Interviewer: What is the target, and where does the binder sit?

Designer: It is Cmr5, a protein associated with type III-B CRISPR systems, here from Pseudomonadota. The binder is a nanobody, modelled against a helical surface that mixes hydrophobic, polar and charged side chains.

Interviewer: The target sequence is: MATLEQQRAQDAWNKCAHYTKEHVNLAKGLPALIMNSGLMQVLAFCHEKGGANEKVAEDLRTWLSQRFNSVLKDPGFESMMESLMKTQSADYQAITAEAFAWLRWMRQMAAARVN

The starting nanobody is: QVQLQESGGGLVQAGGSLRLSCTASGRTFSTVLMGWFRQAPGKEREFVATVFFSDGSTDYADSVKGRFTISRDNAKNTVYLQMNSLKPEDTAVYYCAAIVESLSNPGERGLYWGQGTQVTVSS

Folding the sequences together gives this model.
Amino acid sequence: MATLEQQRAQDAWNKCAHYTKEHVNLAKGLPALIMNSGLMQVLAFCHEKGGANEKVAEDLRTWLSQRFNSVLKDPGFESMMESLMKTQSADYQAITAEAFAWLRWMRQMAAARVN
Amino acid sequence: QVQLQESGGGLVQAGGSLRLSCTASGRTFSTVLMGWFRQAPGKEREFVATVFFSDGSTDYADSVKGRFTISRDNAKNTVYLQMNSLKPEDTAVYYCAAIVESLSNPGERGLYWGQGTQVTVSS
Repeated sequence: MATLEQQRAQDAWNKCAHYTKEHVNLAKGLPALIMNSGLMQVLAFCHEKGGANEKVAEDLRTWLSQRFNSVLKDPGFESMMESLMKTQSADYQAITAEAFAWLRWMRQMAAARVN
Repeated sequence: QVQLQESGGGLVQAGGSLRLSCTASGRTFSTVLMGWFRQAPGKEREFVATVFFSDGSTDYADSVKGRFTISRDNAKNTVYLQMNSLKPEDTAVYYCAAIVESLSNPGERGLYWGQGTQVTVSS
């Protein structure tokens, strides 16, 4: 069985296959935005902006839904936001930590794969 | 529960240097990411710098690139911010933030903030 780190890395590699430099730059900045504004606010911001922002955010939501499928059953934007609003503090913190762990791999994999 | 303690703030003249530190303490945990944010009077809090603890990779706000350096000490769960060539616009309360994981205490995972340390740069 693949370790969690291997699973994060594989997911990031697969999803960044068609990223442009714009996607890479947006993904690079997401950790700081999430730390400063929170996961929910950043997901909402990316959805509102659309384009590359929404693509990267959708990829993150899909991973979180897969990783926490008992709490986050649907990666769609509205469903994810509703689930996060209801999430208990411990789960919300775990989901947030997982987002950062995935984004570390996305930064590395996207930089390696795009140019 | 995890607690963050900042130190190193103070008053310095423009062109001077300061070094901030922040230590994460608590029960058994591992640090994923630490960083610095700042808030000047009447402004929103802004990102300054982050570092991932596993591989040391960093990110900086454009306004501080080339002047500030973030570093970490994994053994001490400590992050440092070396601030050089300070300007009056760097005046702010600087906040440490950390993302942690805990295998022993899942409820202690997530984002934690320090109380902040004042940095004042006089002209």

How should we read the comparisons?

Designer: Every verdict on binding is computed from a predicted structure, so neither structures nor outcomes are measured. Numbering runs sequentially along each chain, without an antibody scheme.

Interviewer: The first candidate is Gly110Asn in the binder's CDR3 loop, where glycine grazes the target's Gln93 and Ala97. Is predicted binding impaired?

Designer: Yes, severely, and no reliable bound arrangement emerges. The loop may need glycine's small size or its backbone freedom.

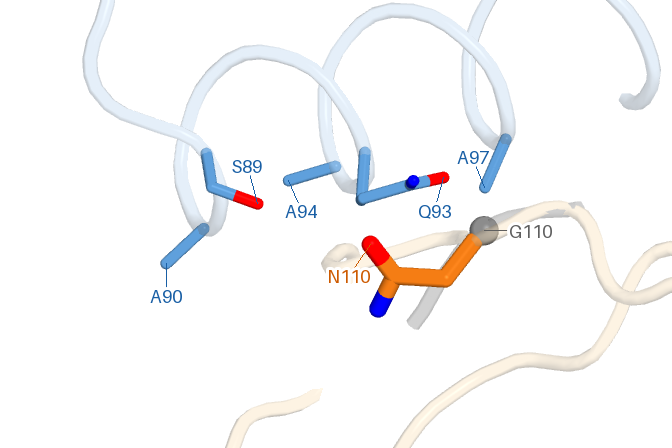
Gly110Asn is overlaid on the earlier pose near target Gln93 and Ala97, with the old residue gray, the new orange and the target's residues blue. Here and below, any dashes link polar atoms that lie close in one sampled model; some don't hold up in repeat predictions, and the text doesn't count them.

Interviewer: Judge Leu33Gly + Ser54Leu. In CDR1, Leu33 rests against target Met35 and Phe100, while Ser54 in CDR2 touches and hydrogen-bonds to target Arg104. Does predicted binding drop?

Designer: Yes, it drops far below the start, with no convincing placement. Lost hydrophobic contact or the lost hydrogen bond could be responsible, and the pair cannot separate them.

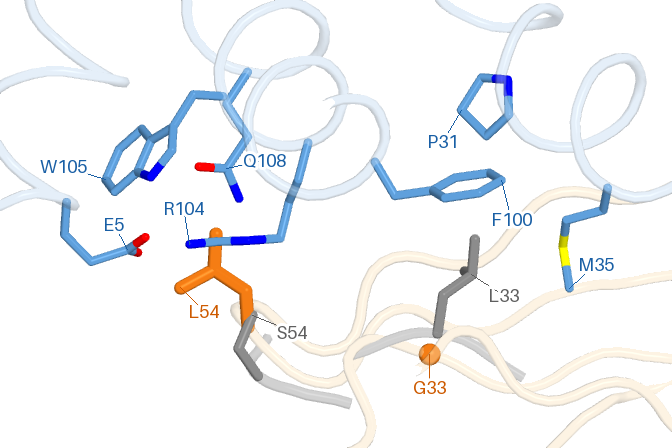
Leu33Gly + Ser54Leu is overlaid on the earlier pose beside target Met35, Phe100 and Arg104.

Interviewer: Phe52 in CDR2 lies against target Pro31, Arg104 and Arg107. Is the nanobody expected to bind better with Phe52Ile?

Designer: No, much worse, and its position becomes uncertain. A flat ring can lie along proline and arginine side chains in a way that branched isoleucine probably cannot.

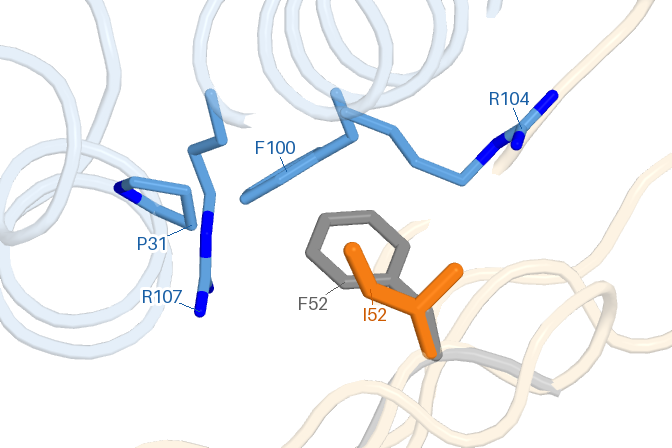
Phe52Ile is superimposed on the earlier pose among target Pro31, Arg104 and Arg107.

Interviewer: Leu111 in CDR3 contacts target Met35, and its backbone hydrogen-bonds to target Gln93. Does Leu111Phe impair modelled binding?

Designer: Yes, greatly, leaving no dependable complex. The larger ring may crowd the methionine and displace that backbone bond.

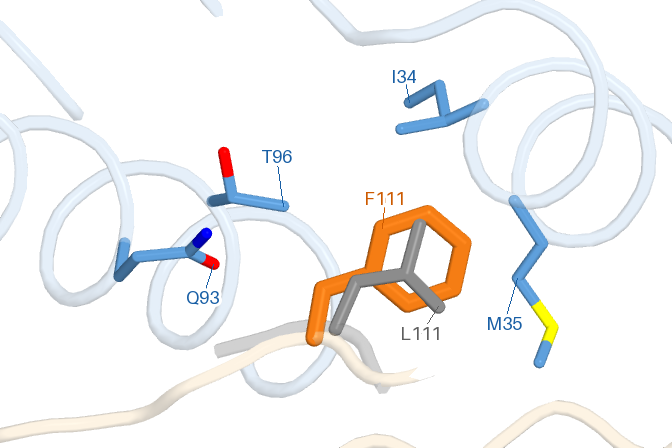
Leu111Phe appears on the earlier pose with target Met35 and Gln93.

Interviewer: Consider Glu101Gln. This CDR3 glutamate only brushes target Arg8, Ala97 and Ala101. Does predicted binding fall?

Designer: Yes, it falls, and the placement is unreliable. Glutamine keeps the shape but removes the charge, which suggests that attraction to Arg8 matters.

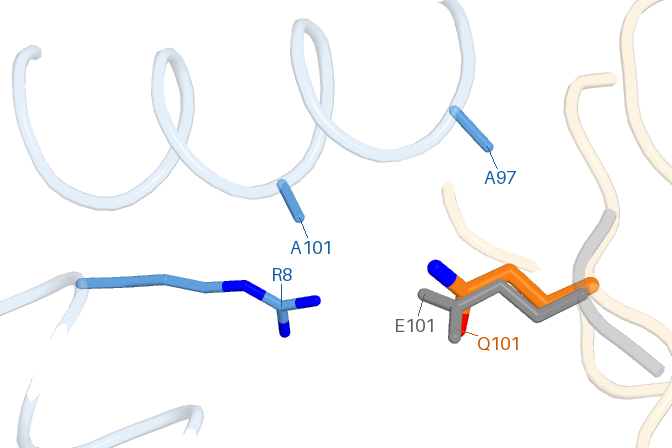
Glu101Gln is shown with target Arg8, Ala97 and Ala101.

Interviewer: Next is Asp59Gly + Arg109Tyr. Asp59 in CDR2 skims target Lys28, Gly29 and Arg107, and Arg109 in CDR3 leans on target Ala94. Is computed binding better?

Designer: No, far worse, with no trustworthy arrangement. Removing an acid near two basic target residues could hurt, but so could adding the ring.

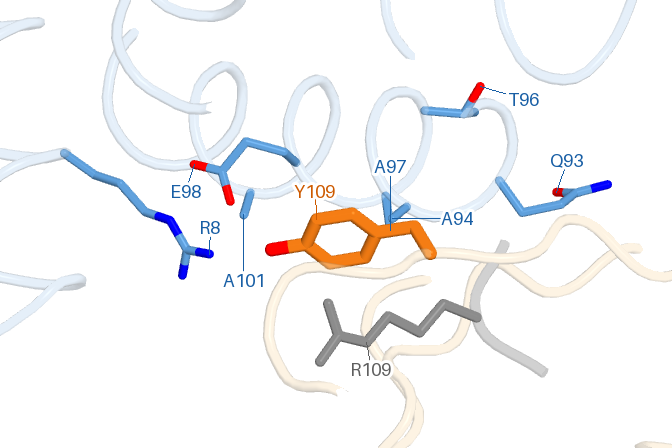
Arg109Tyr is laid onto the earlier pose near target Gln93, Ala94 and Ala97.

Interviewer: Asp55Gly + Arg109Gly replaces that same arginine and a CDR2 aspartate that hydrogen-bonds to target Gln108. Is predicted binding impaired?

Designer: Yes, impaired, and the complex is uncertain. Either lost contact might explain it, as might looser loops. The starting nanobody remains the best design so far.

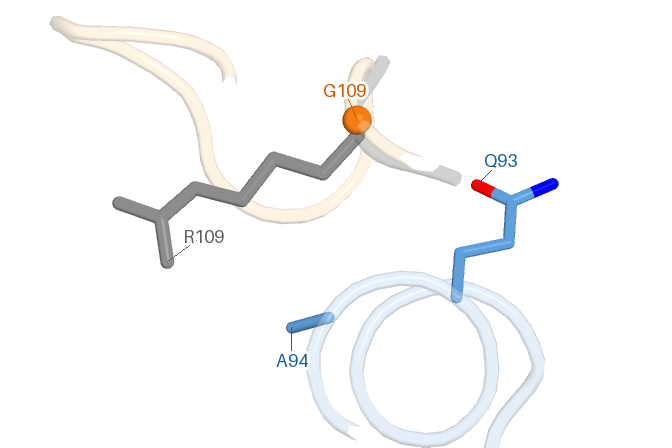
Arg109Gly is shown beside target Gln93 and Ala94.

Interviewer: Judge Leu33Val, which shortens the CDR1 side chain touching target Met35 and Phe100. Does modelled binding drop?

Designer: No, it climbs. Valine keeps both partners, so the contacts alone don't explain the gain, though a compact hydrophobic group may fit more easily. Leu33Val is carried forward.

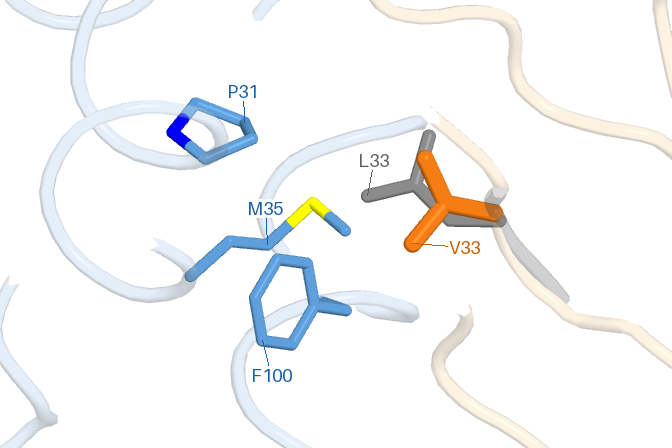
Leu33Val is shown with target Pro31, Met35 and Phe100.

Interviewer: On that background, the binder's Gly35 in CDR1 just reaches the target's Met35. Is binding predicted to improve with Gly35Trp?

Designer: No, it is much worse, without a credible bound position. There is probably no room for tryptophan, since neighboring binder residues already surround that methionine.

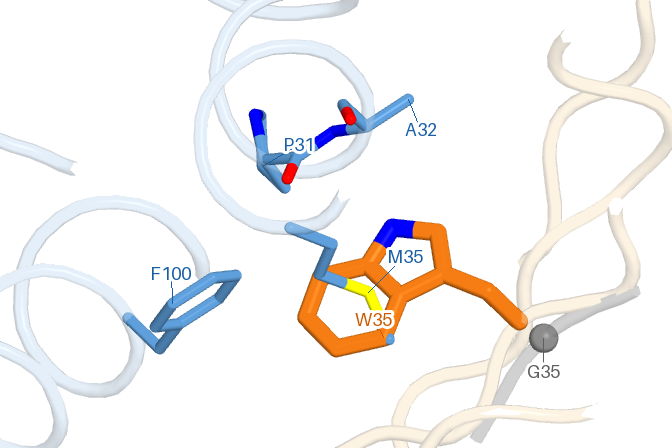
Gly35Trp is overlaid on the earlier pose near target Ala32, Met35 and Phe100.

Interviewer: Ile99 in CDR3 sits against target Met35, Ala97 and Phe100. Is computed binding impaired by Ile99Val?

Designer: Not at all; it is greatly enhanced. Valine keeps Ala97 and Phe100, though it loses contact with Met35 in this model. Trimming one carbon may relieve crowding and let the surfaces settle together. The best design so far now carries Leu33Val + Ile99Val.

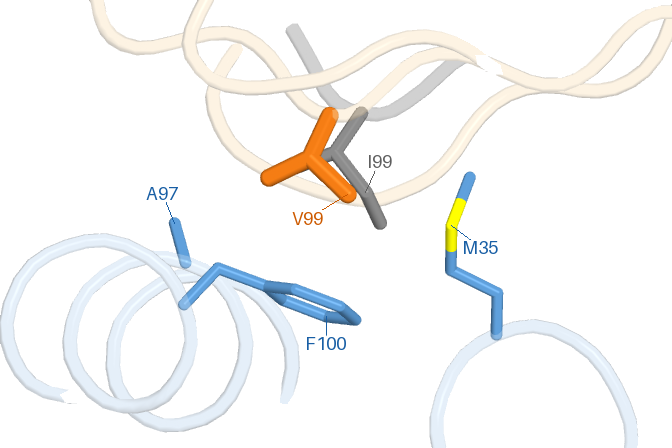
Ile99Val is shown among target Met35, Ala97 and Phe100.

Interviewer: Take Phe52Gln, a polar replacement for the CDR2 ring lying on target Pro31, Arg104 and Arg107. Does predicted binding drop?

Designer: Yes, steeply. Glutamine makes only glancing contact with Pro31 and Arg104. As with isoleucine, the missing aromatic face is the likely cause.

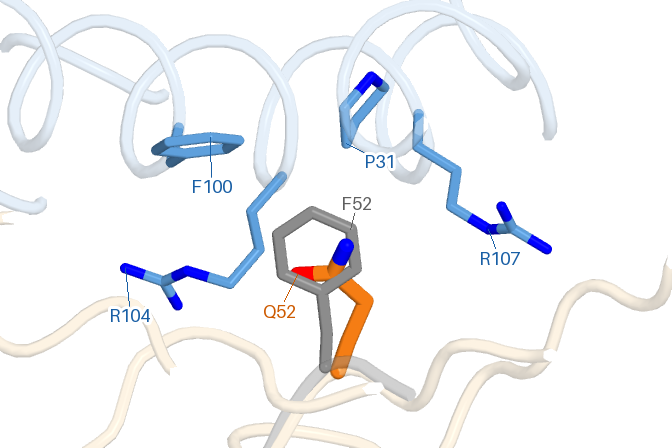
Phe52Gln is shown with target Pro31, Arg104 and Arg107.

Interviewer: In the best design so far, Asp59 in CDR2 rests on target Lys28. Is the nanobody expected to bind better with Asp59Asn?

Designer: No, worse. Asparagine gains a hydrogen bond to the backbone of Lys28, but the binder's Val33 loses its contact with target Met35. The new bond may not repay that loss and the removal of a negative charge beside lysine.

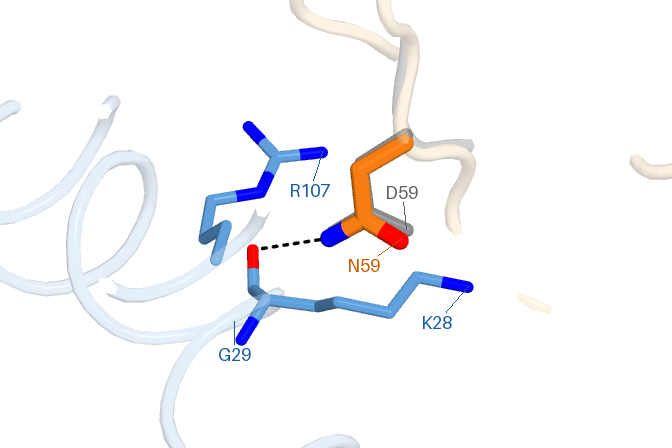
Asp59Asn is shown near target Lys28, Gly29 and Arg107.

Interviewer: Now Ser57Tyr + Arg109Glu. Ser57 in CDR2 hardly reaches target Arg107, and Arg109 still leans on target Ala94. Is modelled binding impaired?

Designer: No, it is enhanced. Tyr57 lies against Arg107, which gains a salt bridge to the binder's Asp55 and loses its contact with the binder's Phe52. Glu109 only grazes target Gln93, Ala94 and Ala97. The rearrangement around Arg107 is a plausible reason, but neither mutation can be credited alone. Both are carried forward.

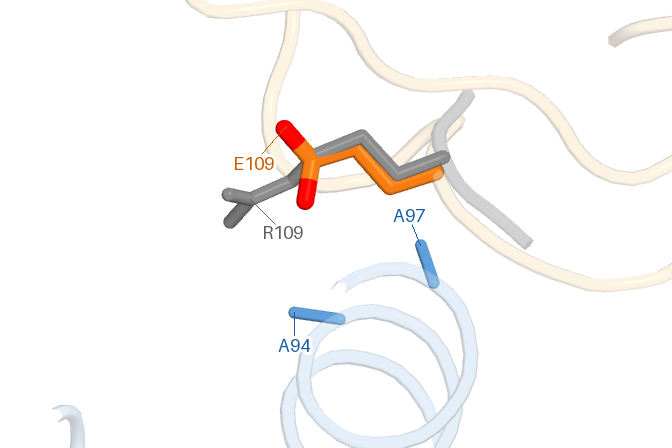
Arg109Glu is shown beside target Ala94 and Ala97.

Interviewer: Judge Val32Tyr + Glu109Gln. Val32 in CDR1 contacts target Phe100, and Glu109 has those light contacts you describe. Does predicted binding drop?

Designer: Yes, it drops. Tyr32 meets target Ala97 and Ala101 instead of Phe100, while Gln109 brushes target Gln93 and Ala94. A close approach of like charges, binder Glu101 and target Glu98, also disappears. Leaving Phe100 may outweigh that relief, though the change at 109 could contribute.

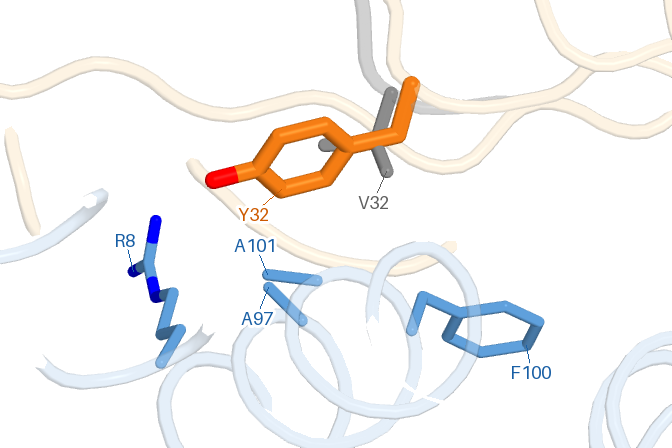
Val32Tyr is shown with target Ala97, Phe100 and Ala101.

Interviewer: The binder's Phe52 now rests on target Pro31 and Arg104. Is computed binding better with Phe52Asn?

Designer: No, far worse than the best design so far, and no reliable placement is found. A short amide presumably cannot cover the surface that the ring does.

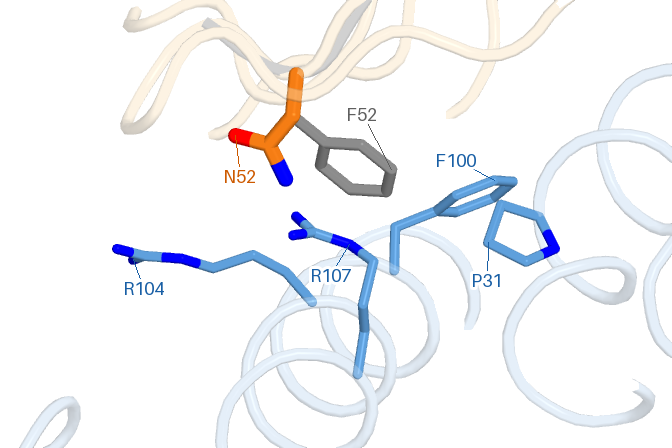
Phe52Asn is superimposed on the earlier pose beside target Pro31 and Arg104.

Interviewer: Tyr57Arg replaces the CDR2 tyrosine lying against target Arg107. Is predicted binding impaired?

Designer: Yes, heavily, and the bound arrangement is uncertain. The mutation removes the ring and puts a positive charge near Arg107, so lost contact and repulsion are both plausible.

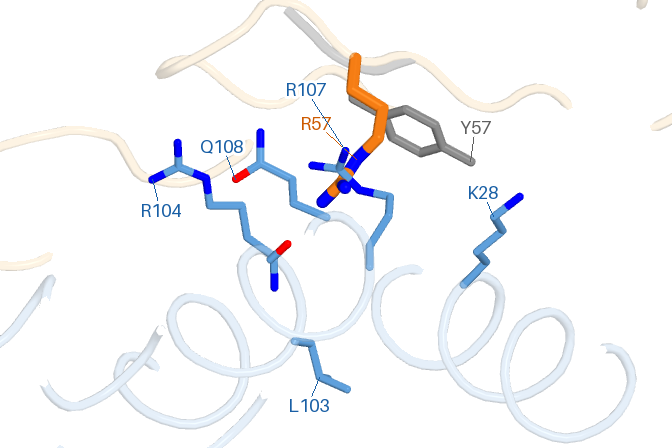
Tyr57Arg appears on the earlier pose with target Lys28, Arg104 and Arg107.

Interviewer: Which design comes out best overall?

Designer: The one carrying Leu33Val + Ser57Tyr + Ile99Val + Arg109Glu. It is predicted to bind far better than the start, with a confidently modelled interface.

Its sequence is: QVQLQESGGGLVQAGGSLRLSCTASGRTFSTVVMGWFRQAPGKEREFVATVFFSDGYTDYADSVKGRFTISRDNAKNTVYLQMNSLKPEDTAVYYCAAVVESLSNPGEEGLYWGQGTQVTVSS

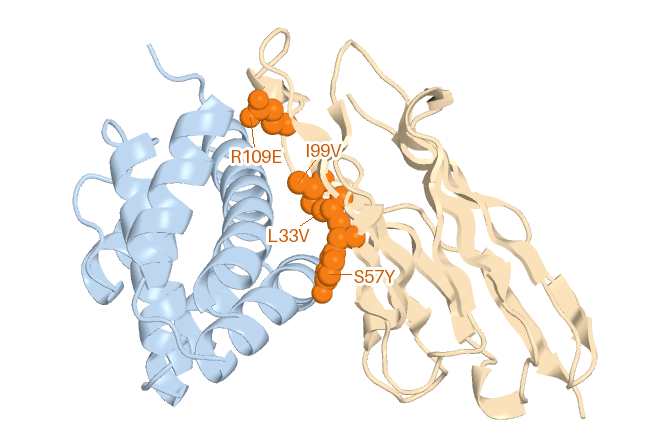
The whole final complex shows the target in pale blue and the binder in pale orange, with side chains that differ from the start as orange spheres.

Interviewer: What does this target want from a binder?

Designer: The predictions favor compact hydrophobic side chains around the target's Met35, Ala97 and Phe100. Valine is preferred to leucine at binder position 33 and to isoleucine at 99, and in the final model both valines touch Met35 and Phe100. The binder's Val32 and Leu111 complete that patch. Its framework contributes Phe37 against target Met35 and Asn36, Phe47 against target Ala32, and Arg45 hydrogen-bonded to Asn36, although no candidate tests those three.

Along the target's basic stretch, the predictions favor rings and acids. Binder Phe52 covers target Pro31 and Arg104, and every replacement tried fares much worse. Binder Ser54 hydrogen-bonds to Arg104, while Tyr57 and Asp55 engage target Arg107. Acids are also preferred to their amides at binder position 59, near target Lys28, and at 101, which forms a salt bridge with target Arg8 in the final model.

Interviewer: And what should a binder avoid?

Designer: The predictions disfavor added bulk at the binder's Gly35, Gly110 and Leu111, loss of the ring at 52, a positive charge at 57, and neutralizing Asp59 or Glu101. Even a residue that scarcely contacts this target may matter for its charge or for the room it leaves.